Tuning an antibody against a prefoldin subunit

The target is prefoldin subunit beta from a Euryarchaeota archaeon, part of a chaperone that holds unfolded proteins. The site lies on the helices near the two ends of its chain, where greasy side chains sit among charged ones.

Target sequence: MNNSEILQNILRDIQSTRQQLMSTSSQIREFEVTLDALKGQDEDKKVYRQIGALLFEIDDLESMNTQLSSSIDTLKEHLKLLEKQDNELKNKYDEVVLKIEKSES

Starting binder, an antibody Fv: VH: EVQLQQSGPELVKPGASVKISCKASGYSFTKYFKNWMKQSPEKSLEWIGEIDLGWHVHTDNQKFKAKATLTVDKSSSTAYMQLKSLTSEDSAVYYCARQRFVYWGQGTSVTVSS VL: DIVLTQSPASLAVSLGQRATISCRASESMQGALMRGSQWYQQKPGQPPKVLIYASPQMWSGVPARFSGSGSGTDFSLNIHPVEEDDIAMYFCQQRPNGAVTFGGGTKLEIK

Co-folded model of the target and the binder:
């Protein structure tokens, strides 16, 4: 496999990793908005979750806040792993480019 | 053989936008990341960001996230950087460079004057 | 964020003598590009030109009087003997975790 083909393979992996980074980051943002909305609710207002076509009242907002916060933390750890993977792939890409550049000089 | 040709000097008013081009030749444009740098007289080189081909990646440097937008045009082998809401602090020479920073454009002077 | 502190900011050296420029990182580098600092020479009106692509590795065609050394957080560029063609600005660069950082630059003059 020549250097051009190696670069294309690494680039494909970078693209996949970056799509996962965007998806994970978007999900974190959505959960953070939901958590902020729950913090701002009046005590008189009821909060529901949807299961299929039915709405079920949530009567323990503190448990829901804790669950959302835990989910956000898990997603942030995954985001860190994806960022590490992206950096490692960029480094591999950079090493192949260095080999090409040395043959150009 | 490998060349990066940047667009010419820009003289612009505060609040305006400018779009700098960087045309590549002598190599496979689609296989290398593009980098942009700012060099002002009182400051060293500052990295603005990196764009990989096919993605409109936001700059990784938070200082420039709201200031600069990086794009590419594969058909013309040209990278672009748009600077918006210009102030006198944006007056500088701007460079593009191929990945690894061995090959640089000649630089584009941007002057923001009232 | 990693800060590169380059010193001195200005250096005047007699022809034939040694010039030493230091580059210190605020934190140790991590990742696959931890081969050391990359060094550039820049003359007026020109873009930077690579001298050392991963200290101490010299780029092709660079005169042997240039050399790089260092490890960890401290790197140096040495020029010996200094020649008139060496009058320029010099910059160090590091790429921790994909982000690019440059030193503040050193102006080399002949006294």
């Amino acid at each position: 496999m020549n250097n051009s083909e190696i670069l294309q393979n690494i680039l494909r992996d970078i693209q996949s990793t970056r799509q996962q980074l965007m998806s994970t980051s978007s999900q974190i943002r959505e959960f953070e908005v939901t958590l902020d909305a729950l913090k701002g609710q009046d005590e008189d207002k009821k909060v529901y979750r949807q299961i299929g076509a039915l709405l079920f009242e949530i009567d323990d907002l503190e448990s829901m806040n804790t669950q959302l916060s835990s989910s956000i933390d898990t997603l942030k750890e995954h985001l860190k792993l994806l960022e590490k993977q992206d950096n490692e792939l960029k480094n591999k890409y950079d090493e192949v480019v260095l080999k090409i550049e040395k043959s150009e000089s | 053989e490998v060349q990066l040709q940047q667009s010419g000097p820009e003289l612009v008013k505060p609040g305006a936008s400018v779009k700098i081009s960087c045309k590549a030749s002598g190599y496979s444009f689609t296989k290398y990341f593009k980098n942009w740098m700012k060099q002002s007289p009182e400051k060293s080189l500052e990295w603005i960001g990196e764009i990989d081909l096919g993605w409109h990646v936001h700059t990784d440097n938070q200082k420039f996230k709201a200031k600069a937008t990086l794009t590419v045009d594969k058909s013309s082998s040209t990278a672009y950087m748009q600077l918006k809401s210009l102030t006198s602090e944006d007056s500088a020479v701007y460079y593009c460079a191929r990945q690894r920073f061995v090959y640089w454009g000649q630089g584009t002077s941007v002057t923001v004057s009232s | 964020d990693i800060v590169l502190t380059q010193s001195p900011a200005s250096l005047a050296v007699s022809l034939g003598q040694r010039a030493t420029i230091s580059c210190r990182a605020s934190e140790s580098m991590q990742g696959a590009l931890m081969r050391g600092s990359q060094w550039y020479q820049q003359k007026p009106g020109q873009p930077p030109k690579v001298l050392i692509y991963a200290s101490p590795q010299m780029w092709s065609g660079v005169p042997a009087r240039f050399s790089g050394s260092g490890s960890g957080t401290d790197f140096s560029l040495n020029i010996h003997p200094v020649e008139e063609d060496d009058i320029a600005m010099y910059f160090c660069q590091q790429r921790p975790n994909g982000a690019v950082t440059f030193g503040g630059g050193t102006k080399l003059e002949i006294k």

Numbering runs sequentially along each chain. Binder residues are marked heavy or light, and unmarked residues belong to the target. All structures and binding outcomes here are computed, not measured. Each mutant is built on the best design so far, the incumbent, and compared with it.

The first mutant combines heavy R98S with light G31E, R35K and Y53E. Heavy R98 forms salt bridges with E101 and E104, light R35 pairs with E95, light Y53 lies against L98 and hydrogen-bonds to K102, and light G31 has no lasting contact. Is this set likely to hurt the interaction?

Result: Yes, it likely hurts it badly, and the starting design stays. No reliable bound structure emerges. Removing a positive charge and adding negative ones may suit this acidic stretch poorly, though no single mutation can be blamed.

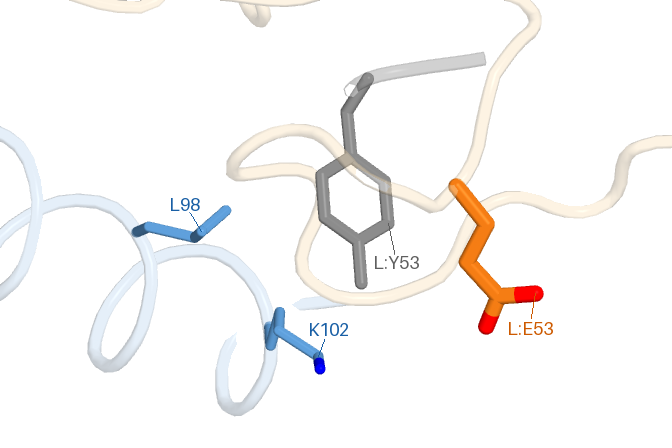
Light Y53E near L98 and K102, overlaid on the earlier design's pose, with the old side chain gray, the new one orange and target residues blue. Here and below, any dashes link polar atoms that lie close in one sampled model; the text follows the consensus of the predictions, so the two can differ.

Heavy K31, in CDR-H1, hydrogen-bonds to S4 and, through a backbone contact, to Y93. What affinity change is expected for heavy K31L?

Result: A predicted increase, making this the incumbent. The leucine keeps the Y93 bond and nestles against S4, L7 and Q8, while heavy Y32 gains contact with L7. This spot seems to reward nonpolar packing over lysine's polar tip.

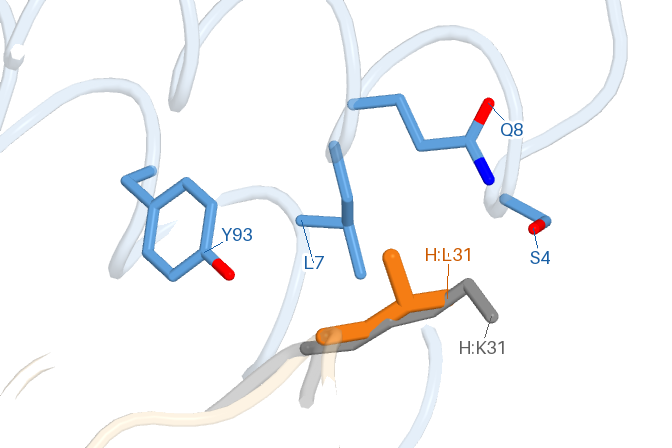
Heavy K31L with S4, L7, Q8 and Y93.

Heavy R100, in CDR-H3, lies along D94, V97, L98 and E101, forming salt bridges with both acids. Would heavy R100P compromise the binder's hold?

Result: Yes, severely, according to the prediction, so it is dropped. The complex can no longer be modelled with confidence. Proline offers little reach, lacks a backbone NH and restricts the chain, so it may distort the loop.

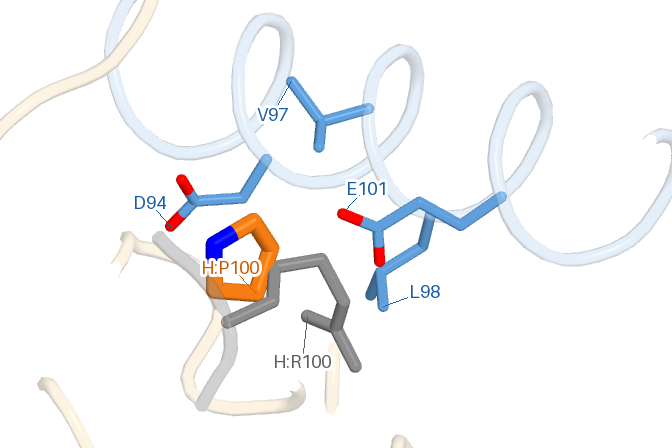
Heavy R100P with D94, V97, L98 and E101.

Heavy Y103 hydrogen-bonds to E104. Should heavy Y103R bind worse than the incumbent?

Result: Yes, it is predicted to bind worse and is not kept. The arginine does form a salt bridge with E104, but heavy R100 loses its contacts with E101. Another positive charge may crowd the nearby arginines, so a new salt bridge need not be a net gain.

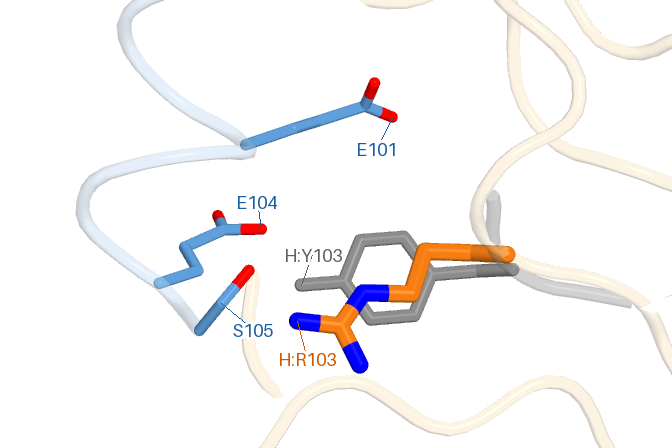
Heavy Y103R with E101, E104 and S105.

Next, heavy R100H comes with light R95Y. Both arginines pair with D94, with heavy R100 also reaching V97, L98 and E101, and light R95 sitting near the like charge of K90. Is binding better afterward, or not?

Result: Not better. It is computed to be worse, and the incumbent stands. The histidine hydrogen-bonds to D94 and keeps L98 but leaves V97, while the tyrosine only grazes D94. Losing these salt bridges together, along with some packing, may explain the decline.

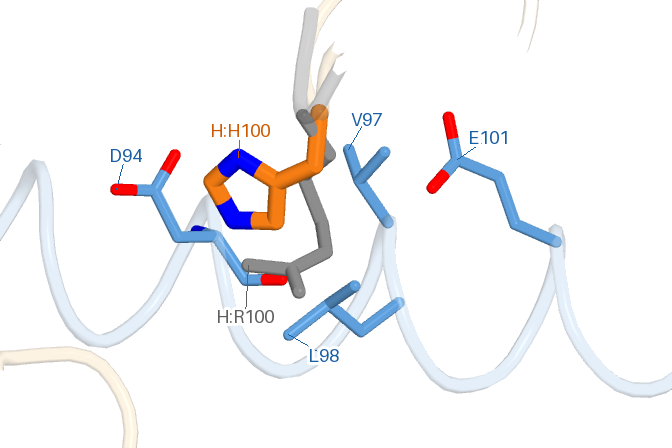
Heavy R100H with D94, V97, L98 and E101.

Heavy W55 rests against Q15, and heavy Q99 touches Y93 and hydrogen-bonds to D94. Would heavy W55Y plus Q99H make the binder better?

Result: Probably, yes, and both carry forward. The histidine preserves the glutamine's contacts and adds V97, heavy F33 gains a backbone hydrogen bond with Y93, and the tyrosine only brushes Q15. A ring that both packs and hydrogen-bonds plausibly suits this mixed surface, but the pair shares the credit.

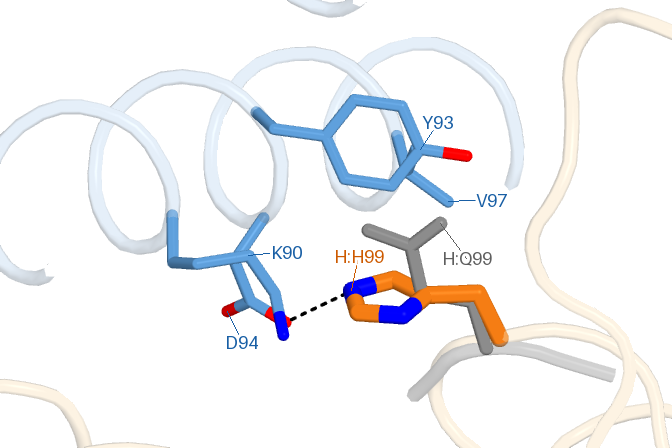
Heavy Q99H with K90, Y93, D94 and V97.

Heavy D52, in CDR-H2, makes only glancing contact with L11. Is heavy D52L likely to hurt the interaction?

Result: No, it is predicted to help, and it joins the incumbent. The leucine settles onto L11, and heavy Y55 and H56 now reach M22. The likely reason is that a hydrophobic neighbour suits L11 better than a carboxylate, which is costly to shield from water.

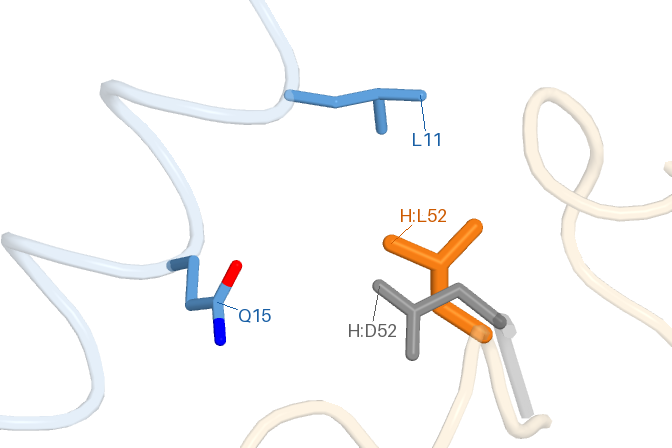
Heavy D52L with L11 and Q15.

Heavy R100 again spans D94, V97, L98 and E101, with salt bridges to the acids. What affinity change is expected for heavy R100L?

Result: None to speak of in the prediction, so the arginine stays. Leucine gives up the salt bridges but still covers D94, V97 and L98, and heavy Y103 picks up E101. Much of the arginine's value may therefore lie in its hydrocarbon stem.

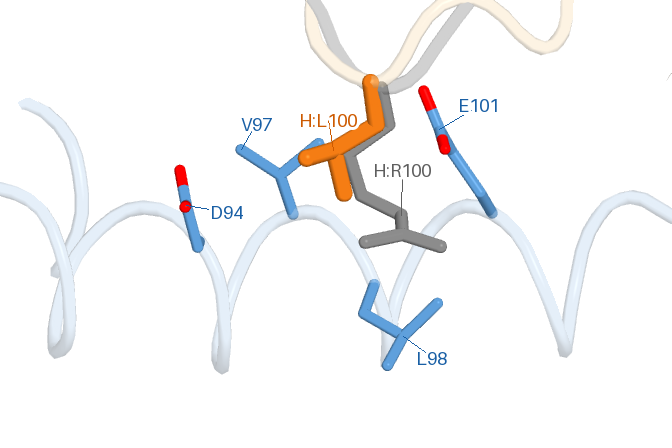
Heavy R100L with D94, V97, L98 and E101.

Now heavy H58Y, R100Y and V102R arrive with light Y53L. Heavy H58 skims R18, heavy R100 holds the patch from D94 to E101, heavy V102 touches E101, and light Y53 contacts L98 and K102. Would these compromise the hold?

Result: Yes, they likely weaken it, and none is kept. Heavy R102 hydrogen-bonds to the backbone of E101 and E104, and heavy Y58 still only skims R18. However, heavy Y100 lacks the salt bridges and V97 contact, and light L53 misses K102. These losses may outweigh the new bonds.

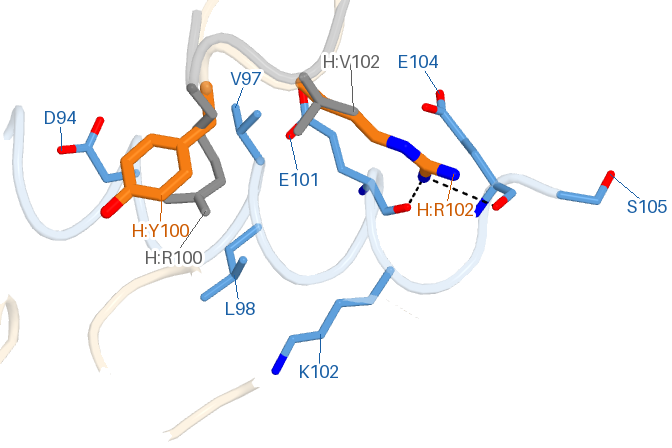
Heavy R100Y and V102R with D94, V97, L98, E101, K102, E104 and S105.

Another mutant joins heavy H56D and H99R with light S37M and N97K. Heavy H56 touches M22, and heavy H99 engages Y93, D94 and V97. Light S37 has no stable partner, and light N97 just brushes N87. Should it bind worse than the incumbent?

Result: No, it should bind about the same, and the incumbent remains. Heavy R99 forms a salt bridge with D94 but approaches the positive K90, while heavy R100 loses its own D94 bridge. Heavy D56 leaves M22, and the light mutations add no contacts. Gains and losses seem to cancel.

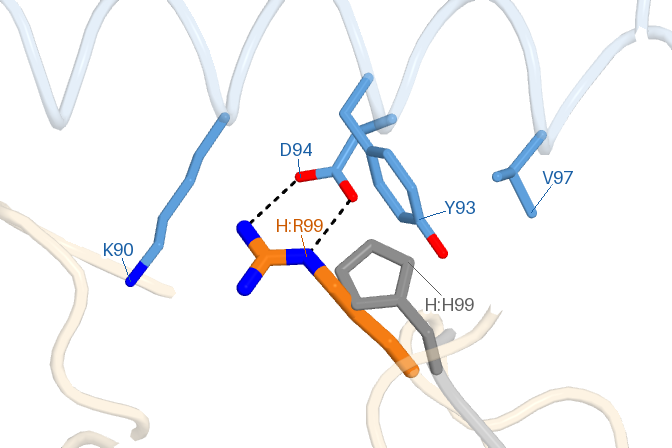
Heavy H99R with K90, Y93, D94 and V97.

Consider heavy L52G, R100V and Y103F with light Y53F. Heavy L52 covers L11, heavy R100 spans D94 to E101, and heavy Y103 and light Y53 hydrogen-bond to E104 and K102, respectively. Is binding better, or not?

Result: Not better. The modelled binding is far worse, and the set is discarded. Glycine abandons L11, valine packs but cannot form salt bridges, and the phenylalanines stay on the target without the tyrosines' hydrogen bonds. The losses probably accumulate, with the L11 contact a suspect given what heavy D52L achieved.

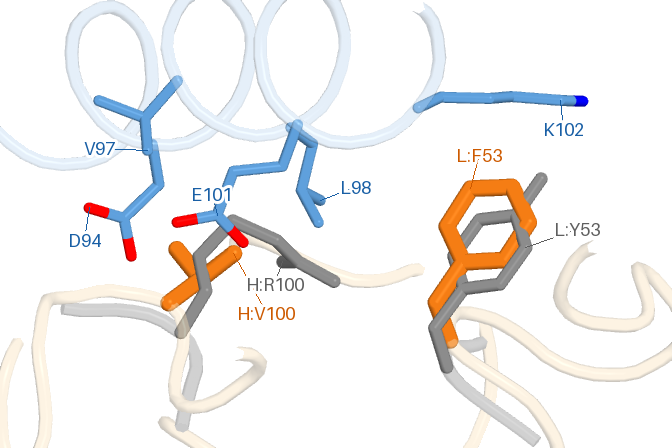
Heavy R100V and light Y53F with D94, V97, L98, E101 and K102.

Light R95, in CDR-L3, forms a salt bridge with D94. Would light R95G make the binder better?

Result: Probably not. Predicted binding looks unchanged, so the arginine is retained. Glycine makes no lasting contact, though light N97 gains a hydrogen bond to N91. The lost bridge may be dispensable because heavy H99 and R100 already engage D94.

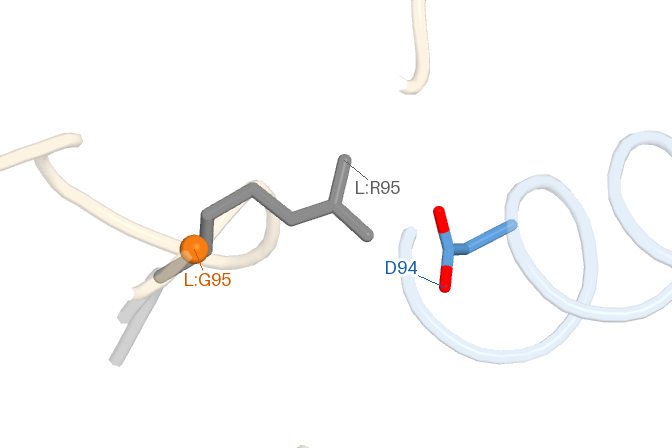
Light R95G with D94.

The next mutant carries heavy Y32F, V57M and V102R with light M34P. Heavy Y32 touches L7 and V97, heavy V57 touches Q15, heavy V102 touches E101, and light M34 has no consistent contact. Is this likely to hurt the interaction?

Result: No, it is expected to help, and all four enter the incumbent. Heavy F32 trades L7 for I100, heavy M57 extends to I14, and heavy R102 hydrogen-bonds to the E101 backbone. The proline lightly brushes N91 and E95. Wider hydrophobic coverage may be responsible, but no mutation is isolated, and heavy V102R also appeared in a losing set.

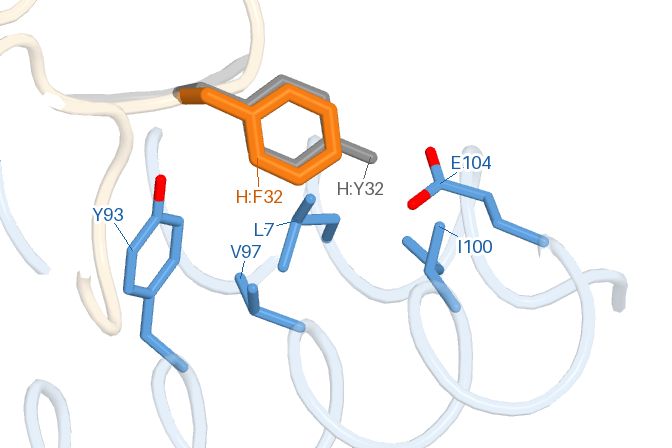
Heavy Y32F with L7, Y93, V97, I100 and E104.

Heavy M57L is now combined with light R35G, W59A and R95D. Heavy M57 covers I14 and Q15, light R35 hydrogen-bonds to N91, and light W59 lies across L98, E101 and K102. Light R95 no longer has a steady partner. What affinity change is expected?

Result: A predicted decrease, leaving the incumbent in place. The leucine keeps the methionine's contacts, but glycine and alanine lose theirs, and the aspartate sits near the like-charged D94. The light-chain changes are the likelier cause.

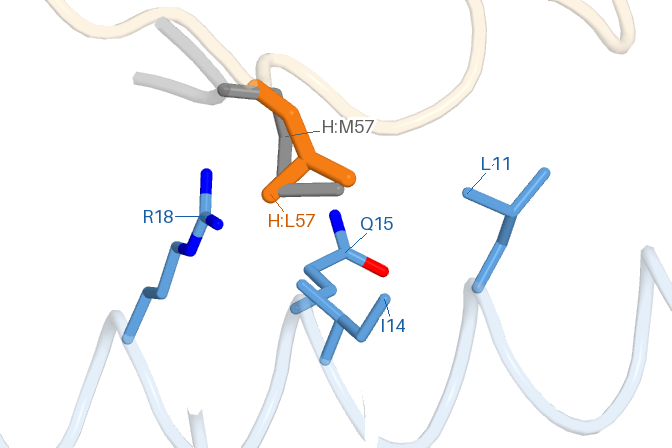
Heavy M57L with L11, I14, Q15 and R18.

Heavy L31F, F32K and L52T come together with light L33I. Heavy L31 contacts S4, Q8 and Y93, heavy F32 covers V97 and I100, heavy L52 covers L11, and light L33 touches N91. Would they compromise the hold?

Result: Yes, the predicted loss is large, and they are set aside. With no trustworthy bound structure, contacts cannot explain it. Putting a charge against V97 and I100 and a small polar residue against L11 are plausible causes.

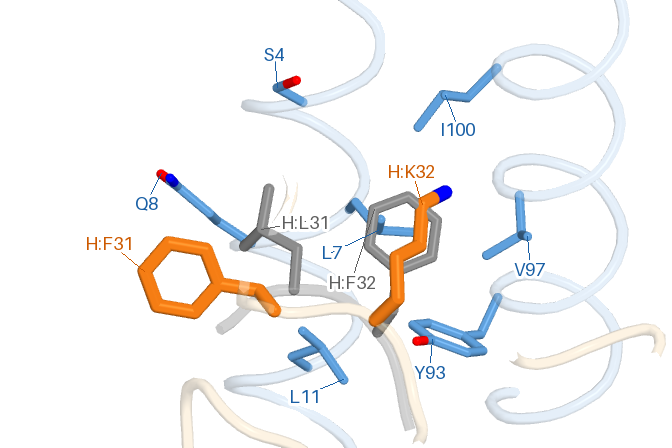
Heavy L31F and F32K, overlaid on the earlier design's pose, with S4, L7, Q8, L11, Y93, V97 and I100.

Heavy F33 sits against L11, K90 and Y93, with a backbone hydrogen bond to Y93. Should heavy F33D bind worse than the incumbent?

Result: Yes, worse binding is predicted, so the phenylalanine stays. Of its contacts, only the hydrogen bond survives, and no salt bridge to K90 appears. The ring probably matters because it packs against both helices at once.

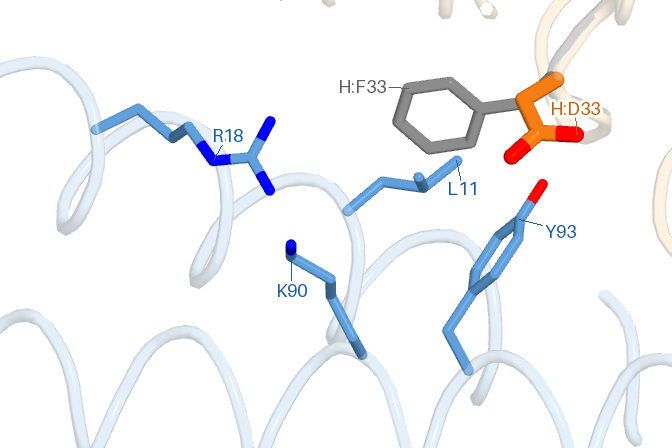
Heavy F33D with L11, R18, K90 and Y93.

Heavy R98 forms salt bridges with E101 and E104. Is binding better after heavy R98I, or not?

Result: Not better. It is computed to be worse, and the arginine stays. Isoleucine finds no steady contact, and heavy R100 also loses E101. This position seems to need length and positive charge, which also fits the mutant containing heavy R98S.

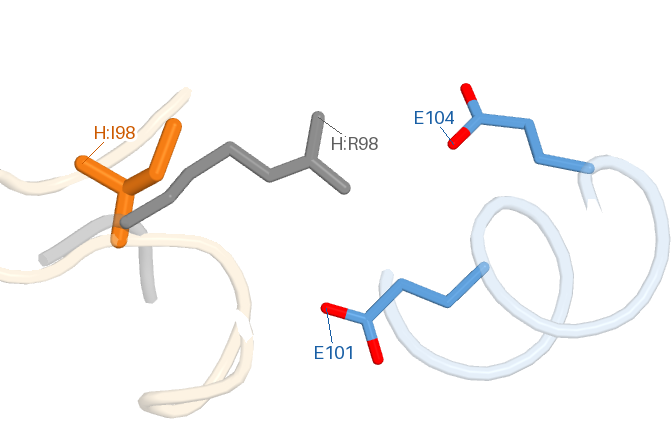
Heavy R98I with E101 and E104.

The best design overall carries heavy K31L, Y32F, D52L, W55Y, V57M, Q99H and V102R, plus light M34P. It is predicted to bind far better than the start, with a confidently modelled interface.

Final sequence: VH: EVQLQQSGPELVKPGASVKISCKASGYSFTLFFKNWMKQSPEKSLEWIGEILLGYHMHTDNQKFKAKATLTVDKSSSTAYMQLKSLTSEDSAVYYCARHRFRYWGQGTSVTVSS VL: DIVLTQSPASLAVSLGQRATISCRASESMQGALPRGSQWYQQKPGQPPKVLIYASPQMWSGVPARFSGSGSGTDFSLNIHPVEEDDIAMYFCQQRPNGAVTFGGGTKLEIK

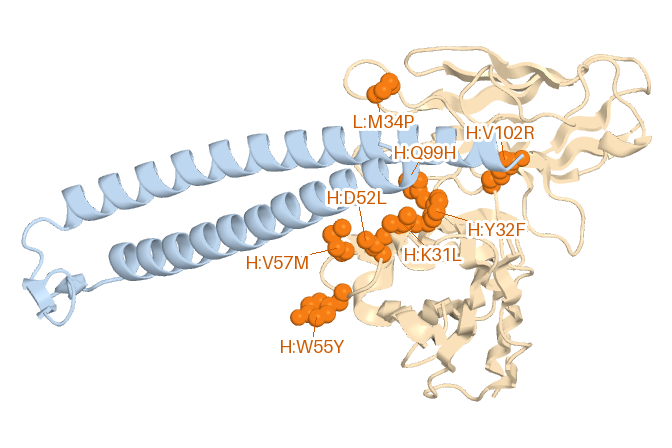
The whole final complex, with the target pale blue, the binder pale orange and side chains that differ from the start as orange spheres.

So what does this target want? On the N-terminal helix, the predictions favor hydrophobic packing: leucine at heavy 31 against S4 and Q8, leucine at heavy 52 against L11, and phenylalanine at heavy 33 linking L11 to Y93. Heavy F32, M57 and H99 add packing, though each was adopted only alongside other mutations.

On the C-terminal helix, they favor arginine at heavy 98 for E101 and E104, tyrosine over arginine at heavy 103, and a side chain at heavy 100 that covers V97 and L98, with arginine and leucine about equal. Heavy E50 pairs with K90 but is never varied. Light Y53 and W59 cover L98 and K102 and look worth keeping, on evidence from combined mutants only, while the light R95 side chain appears dispensable.

The predictions argue against proline at heavy 100, acids at heavy 33 or 52, and stripping the charge from heavy 98. They also caution against adding a salt bridge where it disturbs one already in place.